The target is a protein-N(Pi)-phosphohistidine--sugar phosphotransferase from Selenomonas, or possibly one domain of it. Its site combines aromatic and aliphatic side chains with loop backbone and several acidic groups.

Target sequence: MKYSVTFTAIGNFALDLLKNRRSLIIFDKDVHYSYEDVVVSHTKGALNADICAGDRLTIAERTYTVSGVGADANVNLRESGHVTLHFVEEGSEAIVQPGEILLVGSGLPRVMVGDTLTIA

Starting minibinder, 94 residues: GRAQRLLRQLARNLRRAVKANSAGRDAVAALRKFLADARAAEREVRRLGGASREVRHMANFSGDVFYAVEPLFGPESQRIIREIRRILRRIRNS

Computed backbone of the complex, before any changes:
Amino acid sequence: MKYSVTFTAIGNFALDLLKNRRSLIIFDKDVHYSYEDVVVSHTKGALNADICAGDRLTIAERTYTVSGVGADANVNLRESGHVTLHFVEEGSEAIVQPGEILLVGSGLPRVMVGDTLTIA
Amino acid sequence: GRAQRLLRQLARNLRRAVKANSAGRDAVAALRKFLADARAAEREVRRLGGASREVRHMANFSGDVFYAVEPLFGPESQRIIREIRRILRRIRNS
Repeated sequence: MKYSVTFTAIGNFALDLLKNRRSLIIFDKDVHYSYEDVVVSHTKGALNADICAGDRLTIAERTYTVSGVGADANVNLRESGHVTLHFVEEGSEAIVQPGEILLVGSGLPRVMVGDTLTIA
Repeated sequence: GRAQRLLRQLARNLRRAVKANSAGRDAVAALRKFLADARAAEREVRRLGGASREVRHMANFSGDVFYAVEPLFGPESQRIIREIRRILRRIRNS
């Protein structure tokens, strides 16, 4: 288990970003940068090892494979629990941004308060 | 610090721009105010000889947020957001 957190709040526009941009921005609920409306807040986690391509990310009952890790993703997760999760289809030509983790899998996650996010 | 307060103001004003855009109202004027705030924050960072760790983290997170929301807006707004993102990157890297 590299990372394990629980969603505590869903910003009013966070699910719009998921649907329209296939992106879910997460961050530690105790870090207050005034972006609550566009992100999903989660409990403080500890990153026990760096996230790498091939890792498995699970949100509730859906599991995705990490296909790319941005240059800043691991530092951002350690410092403030923030990362942009970008969900792509198999064979996608998407280029990972520094603050992103690219995820390959079937469909978009259903995101609710109380759901867990784990990375192994 | 003043740079930190300007970045928080940018975040609050982004919410207003997203809300205005979804209601069909003009977001361009609000985004131009945000650009002015971002420029002021960069000027303050340069005056101080660099950004604090906290200001760099705020700028980094803000940049990721603006990148994610950019497609929700029309072309004029997207151009303004890209300029805001360039400024935030410079603050992050200072």

The target loop from His32 to Val39 meets binder helices 1 and 3. Helix 3 also lies against the target's Leu17, Ile25, Phe27 and His82, while the binder's Arg53 and Arg92 form salt bridges with target Glu79 and Asp72. All structures here are computed, and each effect is judged from a prediction of the interface, with nothing measured at the bench. Each design applies one or more swaps to the incumbent, the best design so far.

The first design, A11T+L72R, is expected to be a weaker binder than the start. In helix 1, Ala11 rests against target Ser34 and Tyr35, whereas threonine keeps only Tyr35. In helix 3, Arg72 trades leucine's contact with target Leu17 for Phe13 and a salt bridge to Asp16. The binder also shifts and loses its hydrogen bonds to target His32 and Asn76. Either swap could be responsible.

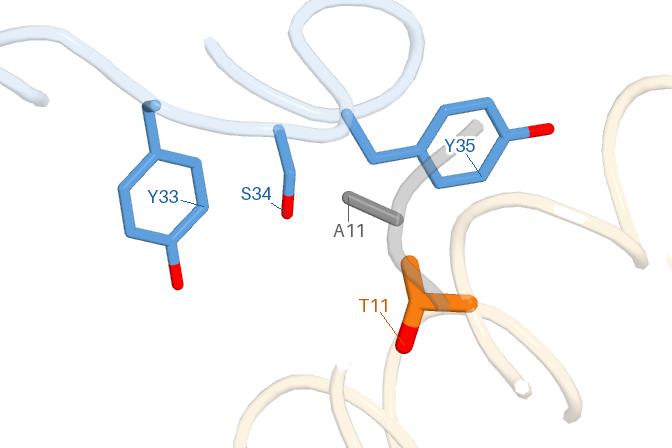
A11T beside target Tyr33, Ser34 and Tyr35, with the old side chain in gray, the new one in orange and target residues in blue. Dashes in these pictures mark polar contacts in a single prediction; some don't hold up in repeat predictions, and the text doesn't count them.

With P71S, the modelled interface is essentially unchanged. Pro71 of helix 3 leans on target Arg21, and serine keeps that contact while adding hydrogen bonds to it. Elsewhere, binder Arg8 loses its bond to the target's His32 backbone. The extra bonding brings no net benefit, and the start remains the incumbent.

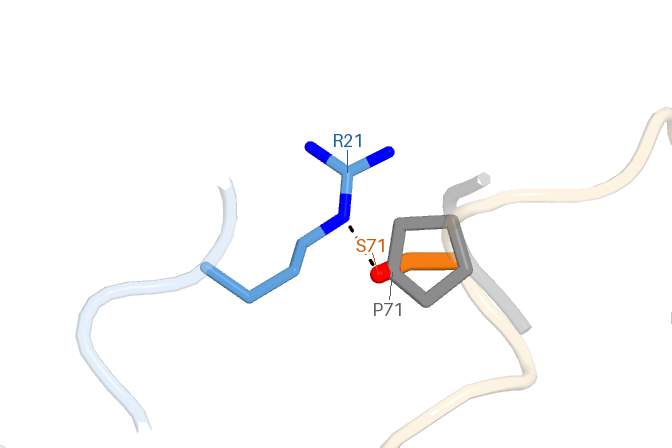
P71S next to target Arg21.

F61E makes the modelled interface deteriorate. Phe61, in the middle of helix 3, sits among the target's Phe27, Tyr33, Tyr35 and His82. Glutamate retains Phe27 and His82 and hydrogen-bonds to target Ser80, but leaves both tyrosines. Placing a charge among these rings probably costs more than the new bond returns.

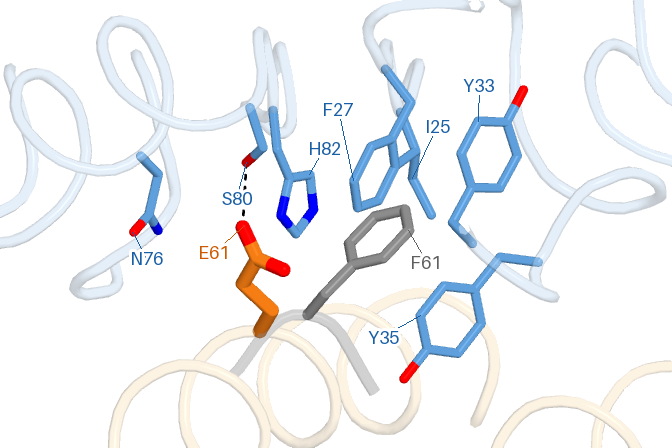
F61E among target Phe27, Tyr33, Tyr35, Ser80 and His82.

R8Y+F61H is expected to bind about as well as the incumbent and is not kept. In helix 1, Tyr8 replaces arginine's bond to the target's His32 backbone with contact against Tyr33. Binder His61 leaves the target tyrosines, as glutamate does, but touches Phe27 and Asn76 and hydrogen-bonds to Ser80 and His82. A ring that can stay neutral may suit this pocket better than a carboxylate, although the swaps could also offset each other.

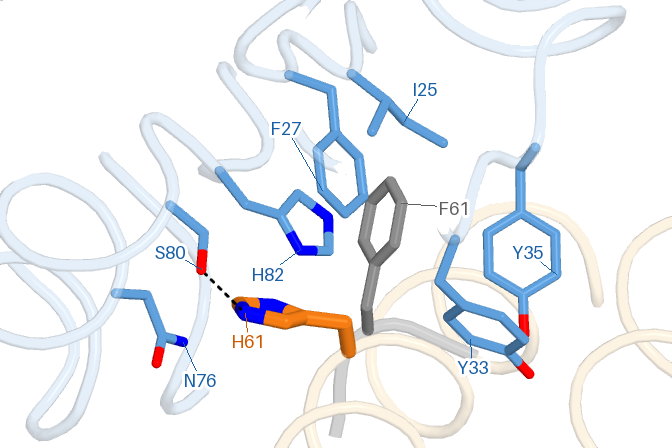
F61H with target Phe27, Tyr33, Tyr35, Asn76, Ser80 and His82.

The modelled interface holds level with H57K+N60Q, so the start stays in place. On helix 3, Lys57 turns histidine's contact with target Glu79 into a salt bridge. Gln60 preserves asparagine's hydrogen bond to target Asn76 and also reaches Asp72. Water competes for such polar groups, which may explain the lack of gain.

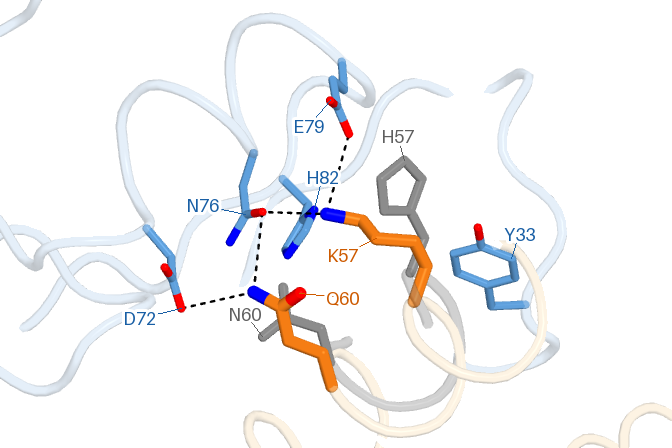
H57K+N60Q facing target Asp72, Asn76 and Glu79.

V69Y is expected to be a much stronger binder and becomes the incumbent. Val69 of helix 3 touches only target Leu17. Tyrosine keeps that contact, extends to the target's Ile25 and Val38, and hydrogen-bonds to the backbone of Phe13 and Val38. Binder Val65 now meets Ile25 too. The ring appears to fill hydrophobic space that valine cannot reach, while delivering its hydroxyl to backbone groups that hold it in position.

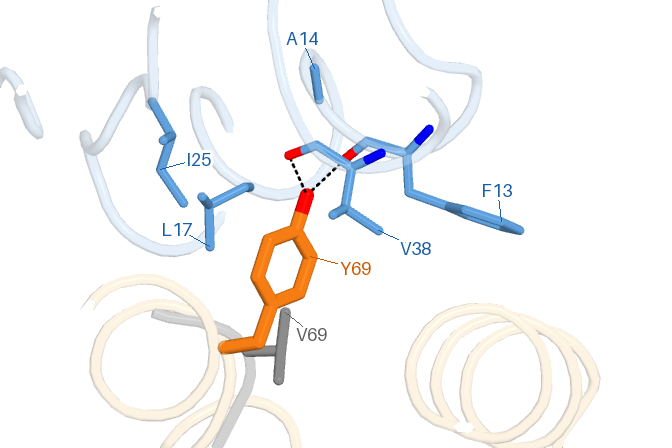
V69Y surrounded by target Phe13, Ala14, Leu17, Ile25 and Val38.

Under A11V, the modelled interface deteriorates sharply. Like threonine, valine keeps target Tyr35 but loses alanine's contact with Ser34. Binder Leu14 also comes away from Tyr35, and binder Arg8 from the His32 backbone. This lone swap suggests that helix 1 runs too close to the target loop here to accommodate a branched side chain.

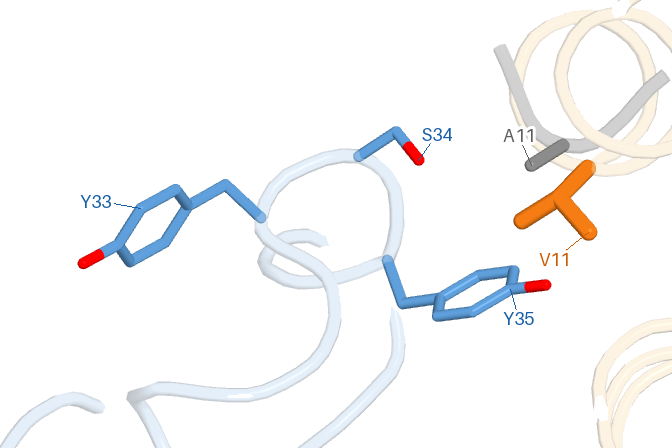
A11V against target Tyr33, Ser34 and Tyr35.

A11M+A68M is expected to be a far weaker binder than the incumbent. Met11 loses target Ser34, and the binder's Arg8 and Leu14 disengage again, while Phe61 parts from target Tyr33. On helix 3, Met68 keeps alanine's contact with target Ile25 and adds Leu17, Thr84 and a backbone hydrogen bond with Arg21. The resemblance to A11V points to crowding at position 11, though Met68 may contribute.

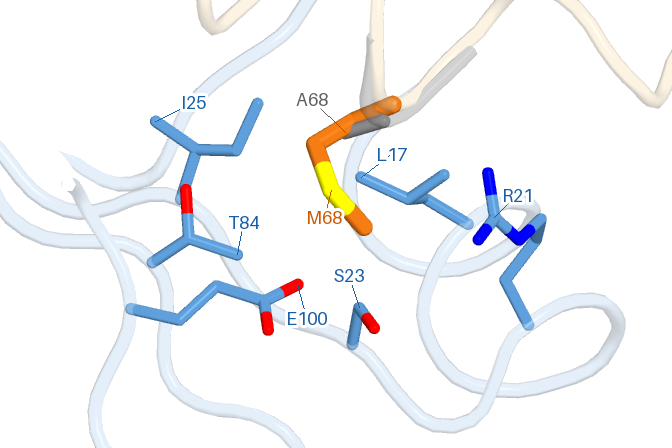
A68M near target Leu17, Arg21, Ile25 and Thr84.

With V65Y+Y67H, both on helix 3, the modelled interface deteriorates greatly. Val65 fits against target Ile25 and Tyr35, whereas tyrosine leaves both for Val38. His67 still touches target Gln97 but lacks the hydrogen bond that Tyr67 makes to it in the incumbent. Helix 1 contacts rearrange as well. A bulky ring at position 65 may disturb the fit around Tyr35, but its effect cannot be separated from that of the lost bond.

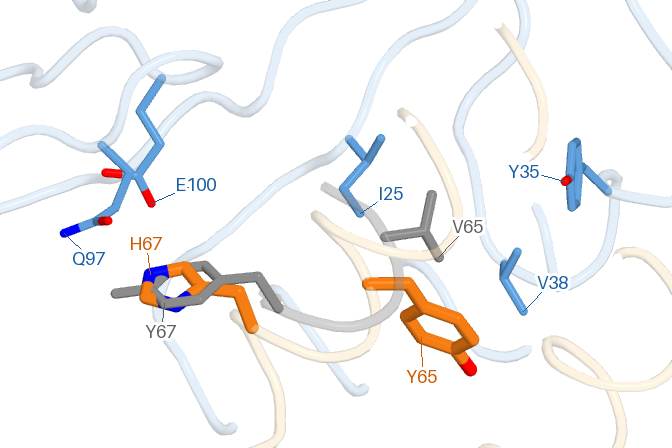
V65Y+Y67H with target Ile25, Tyr35, Val38 and Gln97.

R15Q+Y67R improves the modelled interface, and both swaps join Tyr69 in the incumbent. In helix 1, Gln15 gives up arginine's salt bridge to target Asp37. It instead hydrogen-bonds to the backbone of Ser34, Glu36 and Asp37 and nestles against Tyr35, Asp37 and Val38. An amide both donates and accepts hydrogen bonds, which plausibly suits this loop. Binder Arg67 stays against target Gln97, exchanging the hydrogen bond there for a salt bridge with Glu100. The gain belongs to the pair.

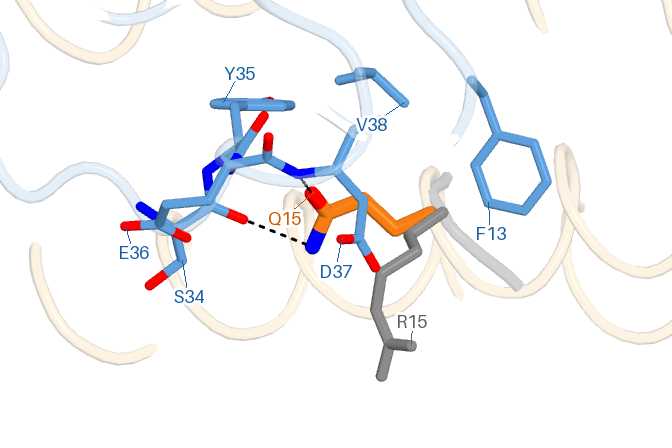
R15Q along target Ser34, Tyr35, Glu36, Asp37 and Val38.

L14F+H57S is expected to be a stronger binder, and this design takes over as incumbent. Leu14 of helix 1 touches target Tyr35, but phenylalanine makes no lasting contact with the target. On helix 3, His57 touches and hydrogen-bonds to target Glu79, while the smaller serine does both with Tyr33. That new hold on the loop may help, or Phe14 may act within the binder; the contacts do not settle it.

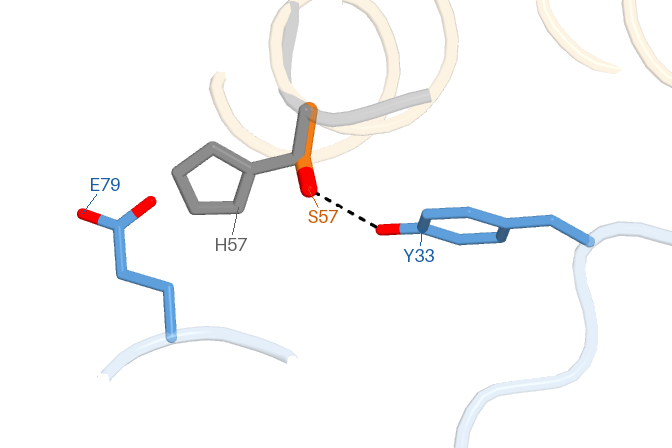
H57S with target Tyr33 and Glu79.

The modelled interface deteriorates with D64S+A68Y. On helix 3, Ser64 preserves aspartate's hydrogen bond to target His82. Tyr68 spreads beyond alanine's partner, target Ile25, onto Leu17, Ser23 and Thr84, and hydrogen-bonds to Glu100. Meanwhile binder Arg67 loses its salt bridge with Glu100, and binder Val65 loses Ile25. The tyrosine seems to gain its contacts at its neighbours' expense, although Ser64 may share the blame.

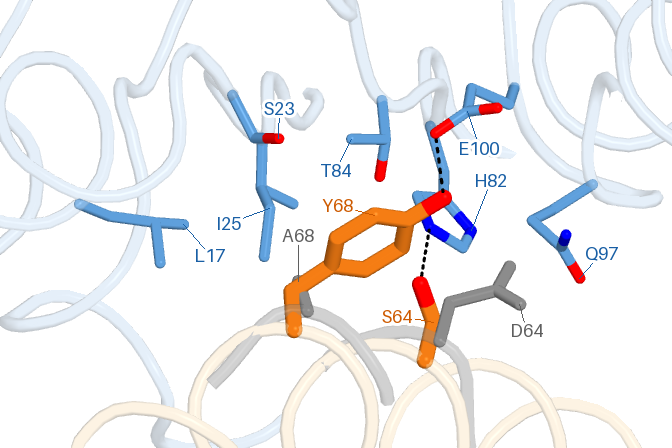
D64S+A68Y opposite target Leu17, Ile25, His82, Thr84 and Glu100.

R12H+F66W leaves predicted binding about where it is, and the incumbent stands. Arg12 of helix 1 only grazes target Ser34, as Phe66 of helix 3 does target Tyr35. Each replacement makes fuller contact, with tryptophan also hydrogen-bonding to Tyr35, and binder Phe14 reaches the same ring. The contacts do not explain why no gain follows.

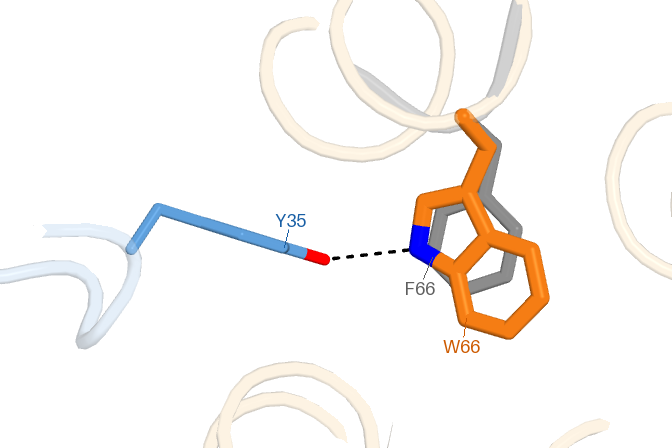
F66W beside target Tyr35.

Y69V, which restores the starting residue, is expected to be a much weaker binder. Valine holds on to target Leu17 but loses Ile25, Val38 and the backbone hydrogen bonds. The binder's Gln15 and Val18 also lose Val38, and a new salt bridge from binder Lys19 to target Asp37 does not compensate. Tyr69 thus remains important alongside the later swaps, perhaps partly by steadying nearby contacts.

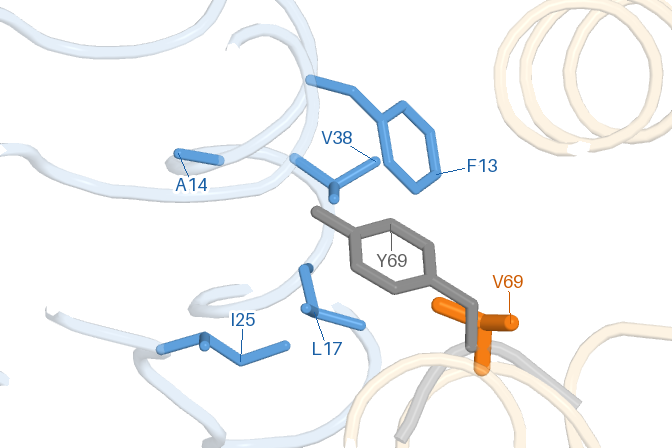
Y69V amid target Phe13, Ala14, Leu17, Ile25 and Val38.

A11G+K19Q makes no appreciable difference to the modelled interface and is set aside. Gly11 merely brushes the target loop where alanine rests on it, and Gln19, further along helix 1, touches target Phe13 as lysine does. Binder Phe14 gains target Tyr35, while Ser57 and Phe61 lose some packing. Position 11 apparently tolerates shrinking much better than growing.

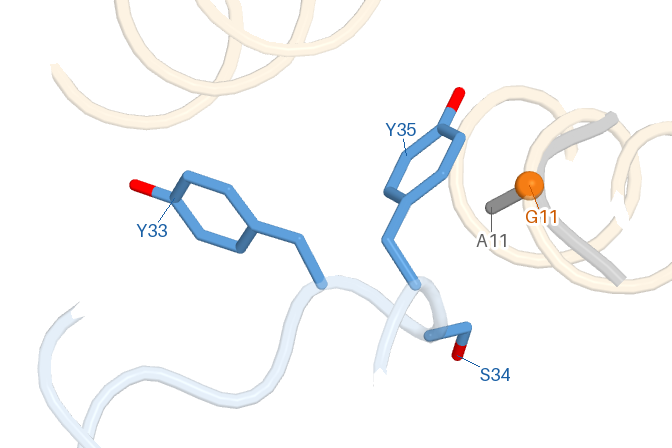
A11G facing target Tyr33, Ser34 and Tyr35.

For K19Y+F61V, expected binding matches that of the incumbent, which stays. Tyr19 takes over lysine's contact with target Phe13. Val61 loses phenylalanine's reach to target Ile25 and Val39 but retains Phe27, Tyr33, Tyr35 and His82, and binder Asp64 gains a hydrogen bond to target Asn76. In this pairing, a smaller hydrophobic residue seems sufficient for the aromatic pocket.

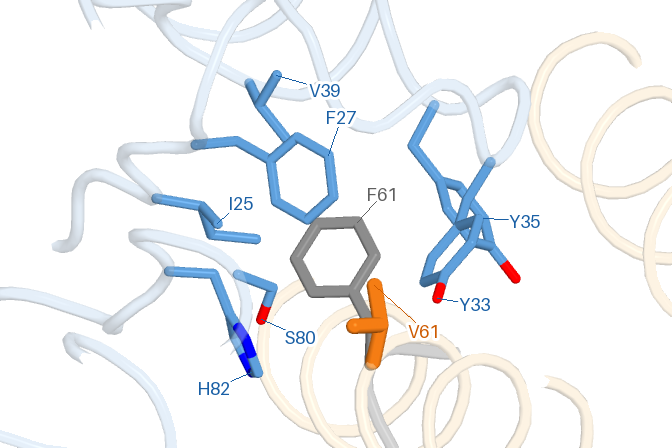
F61V among target Ile25, Phe27, Tyr33, Tyr35, Val39 and His82.

With K19R+E54R, the modelled interface neither improves nor deteriorates, and the swaps are not carried forward. Arg19 keeps lysine's contact with target Phe13 and adds a salt bridge to Asp37. Position 54 of helix 3 skims target Tyr33 as glutamate, and His32 as well as arginine, so its charge probably matters little.

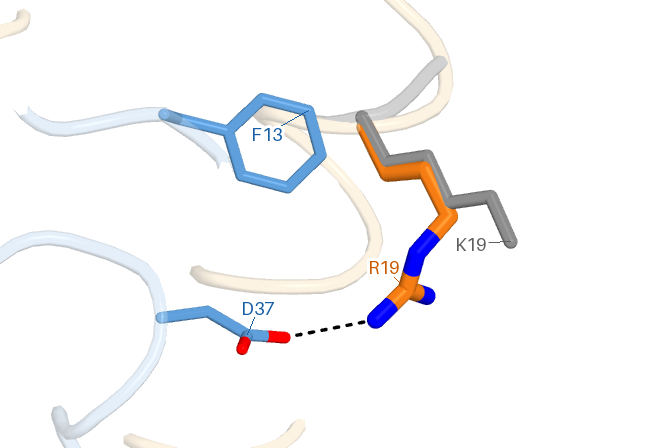
K19R near target Phe13 and Asp37.

The best design overall carries L14F+R15Q+H57S+Y67R+V69Y. It is expected to be a much stronger binder than the start, and its interface is predicted with confidence.

Final sequence: GRAQRLLRQLARNFQRAVKANSAGRDAVAALRKFLADARAAEREVRRLGGASREVRSMANFSGDVFRAYEPLFGPESQRIIREIRRILRRIRNS

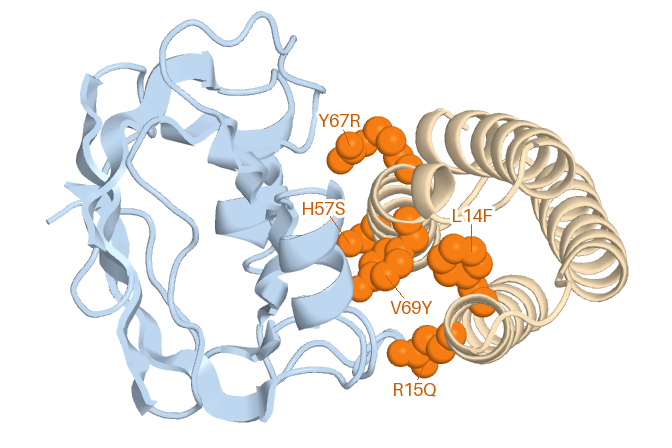
The whole final complex, with the target in pale blue, the binder in pale orange and side chains that differ from the start as orange spheres.

The predictions most clearly favor tyrosine at binder position 69, with its ring against target Leu17, Ile25 and Val38 and its hydroxyl bonded to backbone. They also favor Gln15 on the target loop together with Arg67 at target Glu100, and Ser57 at target Tyr33 together with Phe14, although these are supported only as pairs. Binder position 11 is best kept as small as alanine or glycine. Position 61 suits an uncharged side chain: phenylalanine serves, and histidine and valine are tolerated in the combinations tried.

The predictions disfavor branching or bulk at position 11, glutamate at 61 and a return to valine at 69. Less certainly, because those swaps have partners, they disfavor large replacements for the binder's Val65 and Ala68. Extra salt bridges or hydrogen bonds from positions 19, 60, 66 and 71 bring no evident gain. In these models, the target prefers a close hydrophobic fit and hydrogen bonds to its loop backbone, made without crowding the contacts already in place.